# Mutating a minibinder against the G domain of Der

A lone tryptophan stood out at the binding site on the EngA-type G domain of the GTPase Der from Nitratidesulfovibrio vulgaris. It sat on a helix bearing acidic residues, beside hydrophobic strands and proline-containing loops.

Target sequence: AKIALVGRPNVGKSTLFNRLIRSNRAITHDMPGVTRDRMEGIVRGRNKRPFGIIDTGGITLDGHAAVAEGPAGIRGFEAEILRQAEEAIAECVAVCLVVDGREGLLPFDEHLASYLRRTGKPVLVVVNKVDGIEKEDVLTAEFHILGFPVLAVSAEHGHNLRWLESEMRDLLPEED

Starting binder, 71 residues: MKEELKKYAGSEEGLKEFAKLLLEAFKKGEYGKVPLSEFNEVMNVLFGKIDKKDFVEIQIAYMEVRRRAAQ

The predicted pose of the binder on its target:
């Protein structure tokens, strides 16, 4: 069973992916028409059920690209992120929507959340870049309007990563 | 949680009553063993049908119960 990590570029999604897989080998998939590959890995723990995660790949904005706004107000790189998310989500039982706690809620986060609600799959909003419990209330406050449960982490510093793993395991279908 | 929802899902007023009872239960620390997937299903039924402030309160209360259950 697999869980998708979905989110805008630079929210720390790849850092989170690497922390969750630890030293396990990631598998890179070439994707036609994109500059960055989709990655898969396995999350393991001592005496814990292993599960797969898919990082949907980010579009890196190098400061050179100007992207015209699409018909629904979605820019070209955002449309590509949505397309990549759709492909990954079809293989997954649940989704973690990763957002940036320091940057705050952006319109594209709302677009992603709306799309994810239509899929009917379980969603957990992971608010990254929250370095301690004392900052959680302030930095997570605006994300609750996305309409899914919220869990604050710091992928860089490890805050709440054990709790995140536990909740991700509880998203998996039961095995007999 | 899902079974209790069925008792109230026949009307908007019923769903609002259920939301109130659910929040009270979470504040007592109940439902700590209910997984996120079941909670998501319940909240999808309530989404857009109850006051937005109440919806957010329920989400926060559930995750606090889950935090305590994970310790």

Every structure here was predicted, and every outcome came from comparing computed interfaces, with nothing measured.

At the start, binder helix 3 lay against target P122, L124 and P149, while helix 4 reached from target H144 to W163, E167 and D170. All mutations were in the binder; residues numbered above 100 belong to the target.

## F47E

F47E ranked level with the starting design, which remained the current lead. The loop phenylalanine had rested against target R117 and G147. Glutamate left G147 but formed a salt bridge with R117, perhaps offsetting the lost packing.

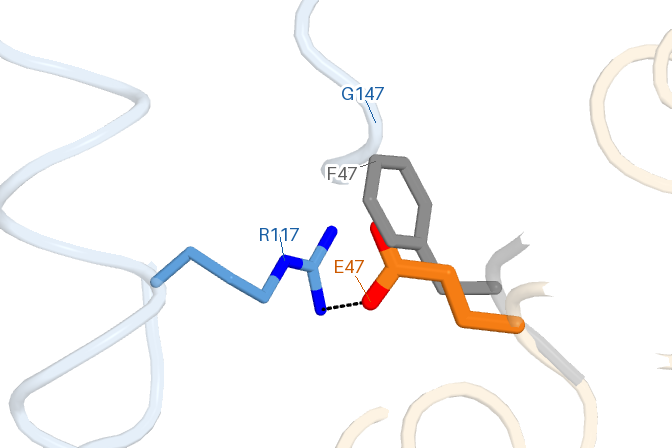
F47E is shown near target R117 and G147, with the old side chain gray, the new one orange and target residues blue. Here and below, any dashes link polar atoms that lie close in one sampled model; a bond that most other predictions lack is treated as absent in the text.

## V56I

V56I slightly outperformed the starting design in silico and became the current lead. On helix 4, valine had touched only target H144. Isoleucine, one carbon larger, also reached I145, a plausible source of the small gain.

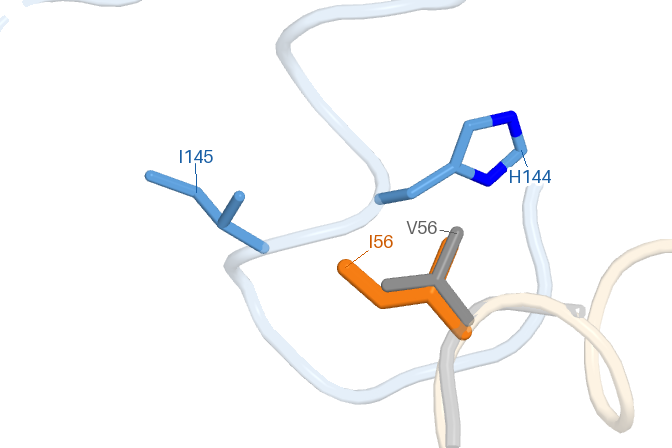
V56I is shown beside target H144 and I145.

## M63Y

The M63Y mutant ranked far lower than the current lead. Methionine on helix 4 had nestled against target P149, L151 and W163. Tyrosine instead met H144 and V150 and hydrogen-bonded to E136. The rigid ring apparently could not fill the hydrophobic patch as flexible methionine had.

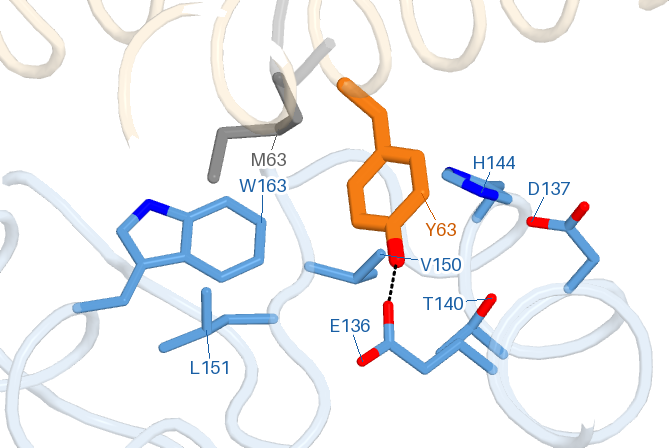
M63Y is shown among target E136, H144, V150, L151 and W163.

## N40D and R66N

Together, N40D and R66N underperformed by a wide margin in silico. Aspartate on helix 3 stayed against target P122 but, lacking asparagine's donor group, lost the hydrogen bond to the V123 backbone. On helix 4, arginine's salt bridges with E167 and D170 gave way to a hydrogen bond to E167. Either loss could have mattered.

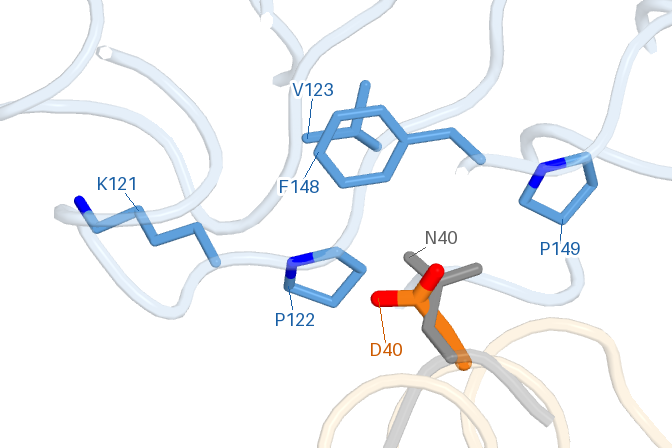
N40D is shown near target P122, V123 and P149.

## F47K and Q59A

Pairing F47K with Q59A gave a much lower-ranking mutant. Lysine hydrogen-bonded to the target I145 backbone but brought a positive charge close to R117. Alanine on helix 4 touched H144, giving up glutamine's backbone hydrogen bonds and its packing against G147 and F148. Repulsion and lost contact were both plausible causes.

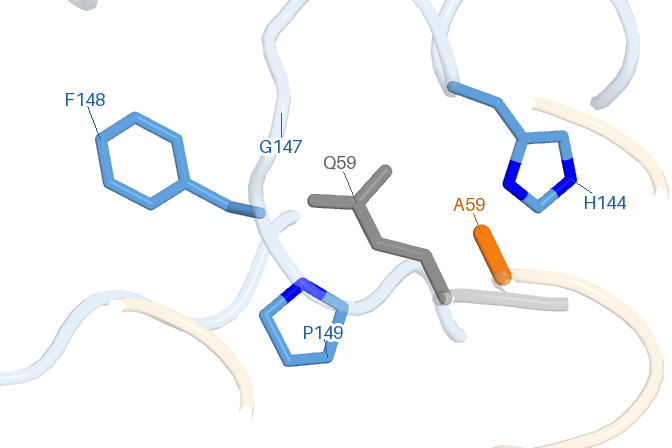
Q59A is shown with target H144, G147, F148 and P149.

## N40Y and I56F

The mutant carrying N40Y and I56F ranked lower. Tyrosine spread across target G120, K121, P122 and F148, bonding to the K121 backbone in place of V123, while phenylalanine kept isoleucine's partners. Binder Q59 lost its hydrogen bond to H144, but the contacts offered no clear explanation.

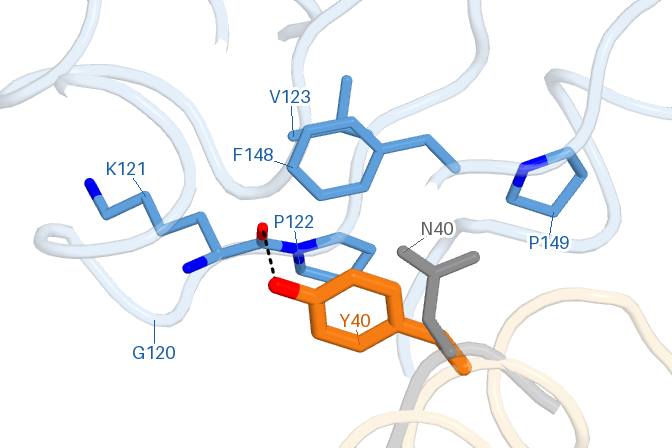
N40Y is shown against target G120, K121, P122 and F148.

## N40V and R66Y

N40V with R66Y ranked far lower, leaving the V56I mutant as the current lead. The binder could not be placed reliably, so its new contacts were unknown. Valine could not supply asparagine's side-chain bond to target V123, nor tyrosine the salt bridges to E167 and D170, though their effects could not be separated.

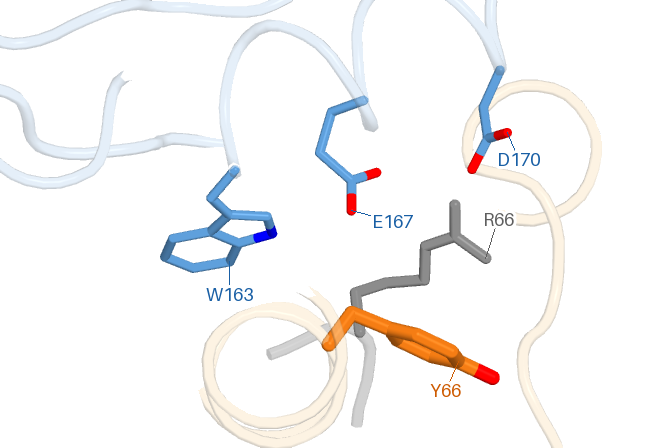
R66Y is shown with target W163, E167 and D170.

## L36Y and N40L

L36Y and N40L, both on helix 3, outperformed the current lead in silico and were carried forward. Tyrosine left target L124 and P149 but hydrogen-bonded to E167. Leucine traded the V123 hydrogen bond for contact with P149 as well as P122, and binder K33 gained a salt bridge with D170. Leucine may have suited the nonpolar proline rings, although neither mutation was tested alone.

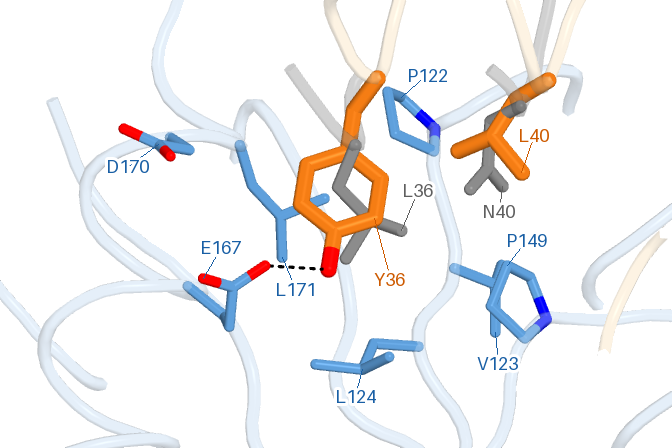
L36Y and N40L are shown with target P122, L124, P149, E167 and D170.

## K52Q and Q59L

K52Q plus Q59L, on helix 4, left the ranking essentially unchanged and was not kept. Glutamine 52 grazed target I145, where lysine had made no lasting contact. Leucine 59 lost the backbone hydrogen bonds but covered G147, F148 and P149, suggesting that packing could substitute for them.

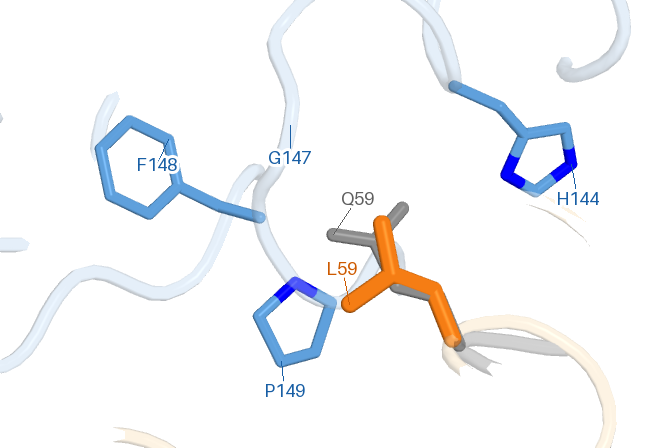
Q59L is shown beside target H144, G147, F148 and P149.

## K33F and Y36V

With K33F and Y36V, the binder ranked on a par with the current lead, which stayed in place. Loop position 33 lost its salt bridge to target D170, and position 36 its hydrogen bond to E167. Binder P35 and S37 picked up contacts with D170, possibly compensating.

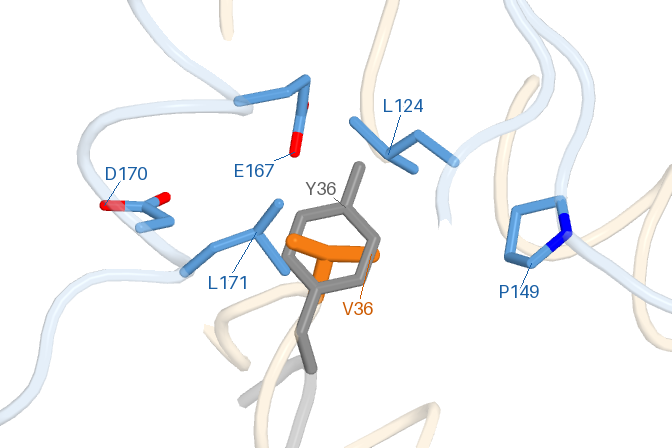
Y36V is shown near target E167, D170 and L171.

## Y36L and D51E

Y36L and D51E ranked slightly higher, and this mutant became the current lead. The restored leucine gave up the bond to target E167 and returned to L124 and P149, while binder S37 hydrogen-bonded to the D170 backbone. Loop position 51 had no stable target contact before or after. The contacts thus pointed toward helix 3, without excluding an indirect effect of D51E.

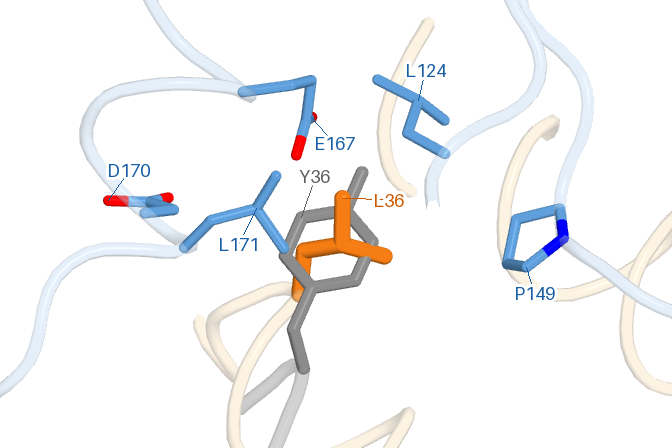
Y36L is shown among target L124, P149, E167 and L171.

## L40V and R68K

The combination of L40V and R68K underperformed in silico. Valine still touched target P122 and P149, and position 68 on helix 4 engaged the target in neither form. Valine's shorter reach or weaker helix preference might have contributed, but the contacts left the cause open.

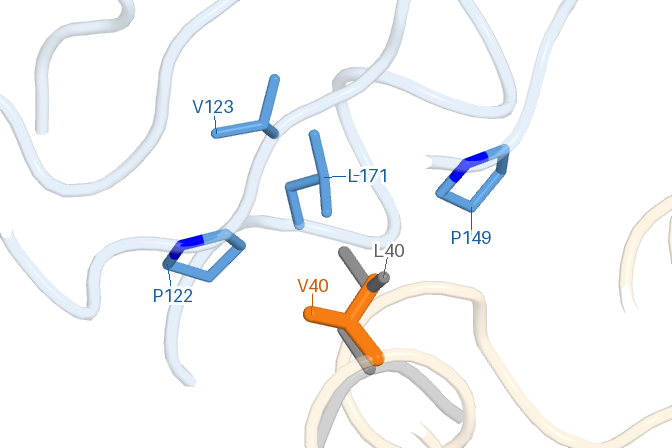
L40V is shown near target P122 and P149.

## I60N

On its own, I60N ranked far below the current lead. Isoleucine on helix 4 had leaned on target H144; asparagine kept that contact and added a hydrogen bond. That bond probably could not repay the loss of nonpolar surface and the cost of removing an amide from water.

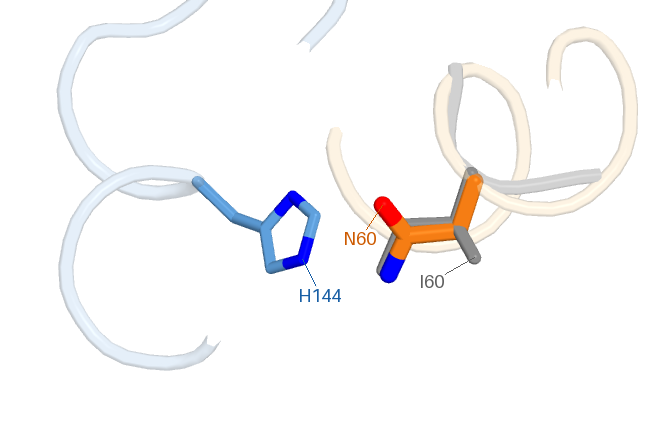
I60N is shown next to target H144.

## R66K

R66K made no appreciable difference to the ranking and was not adopted. Lysine reproduced arginine's salt bridges with target E167 and D170, suggesting that positive charge mattered more than the group carrying it.

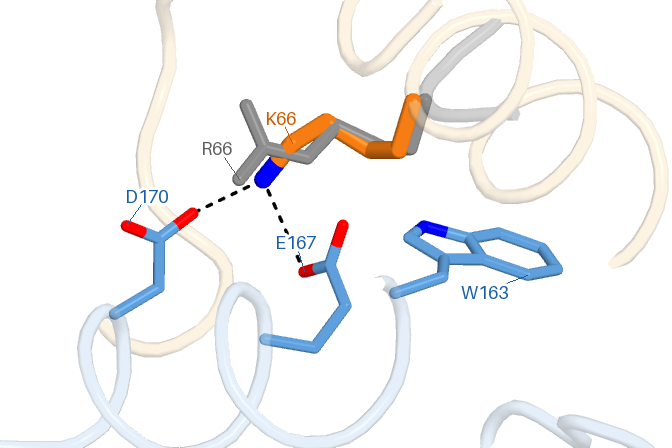
R66K is shown alongside target W163, E167 and D170.

## P35S

P35S underperformed slightly in silico. Both residues touched target D170 from the loop preceding helix 3, but binder S37 lost a hydrogen bond to D170 and its contact with L171. Proline's rigidity may have helped position this segment.

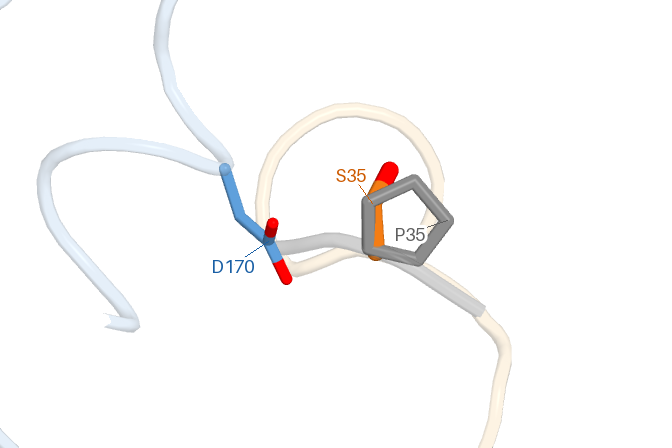
P35S is shown beside target D170.

## F39I and A70K

Combining F39I and A70K lowered the ranking. On helix 3, isoleucine lost phenylalanine's contact with target P149, and binder L36 slipped away from L124 and P149. Lysine on helix 4 kept alanine's contact with W163 and added a hydrogen bond to S166. The lost packing seemed the likelier cause, though it was not isolated.

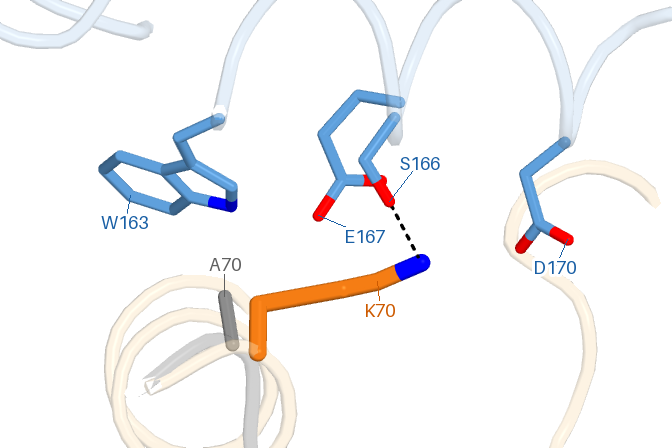
A70K is shown near target W163 and S166.

## The final design: N40L, D51E and V56I

The best design carried N40L, D51E and V56I, with position 36 back to leucine. It ranked far higher than the start, and its interface was predicted with confidence.

Final sequence: MKEELKKYAGSEEGLKEFAKLLLEAFKKGEYGKVPLSEFLEVMNVLFGKIEKKDFIEIQIAYMEVRRRAAQ

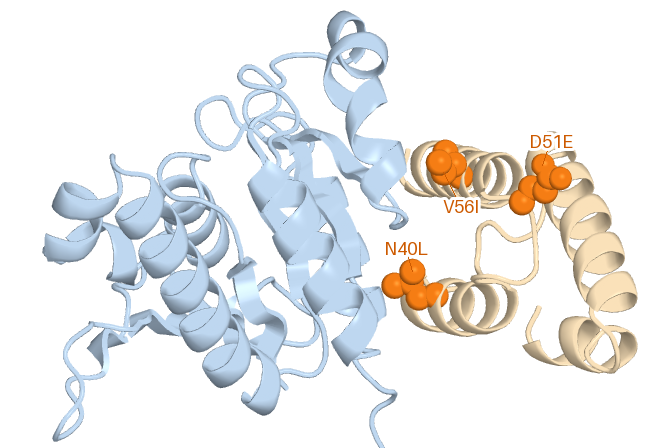
The final complex is shown with the target pale blue, the binder pale orange and side chains that differ from the start as orange spheres.

## What this target wants from a binder

The predictions favored hydrophobic cover around target P149, supplied by binder L36, F39, L40 and M63, with the flexible methionine also reaching L151 and W163. Against target H144, they favored isoleucine at binder positions 56 and 60. Position 59 accepted glutamine or, in a double mutant, leucine.

Around this core, the higher-ranking designs matched the target's charges, with arginine or lysine at binder position 66 facing E167 and D170, and R67, never varied, facing E136. Beside target R117, position 47 tolerated phenylalanine or glutamate, and proline was slightly preferred to serine at 35.

The clearest substitutions to avoid were tyrosine at 63 and asparagine at 60, both strongly disfavored despite new modelled hydrogen bonds. Double mutants also cautioned, less directly, against removing the charge at 66, placing lysine near target R117, or shrinking the side chains at 39, 40 and 59.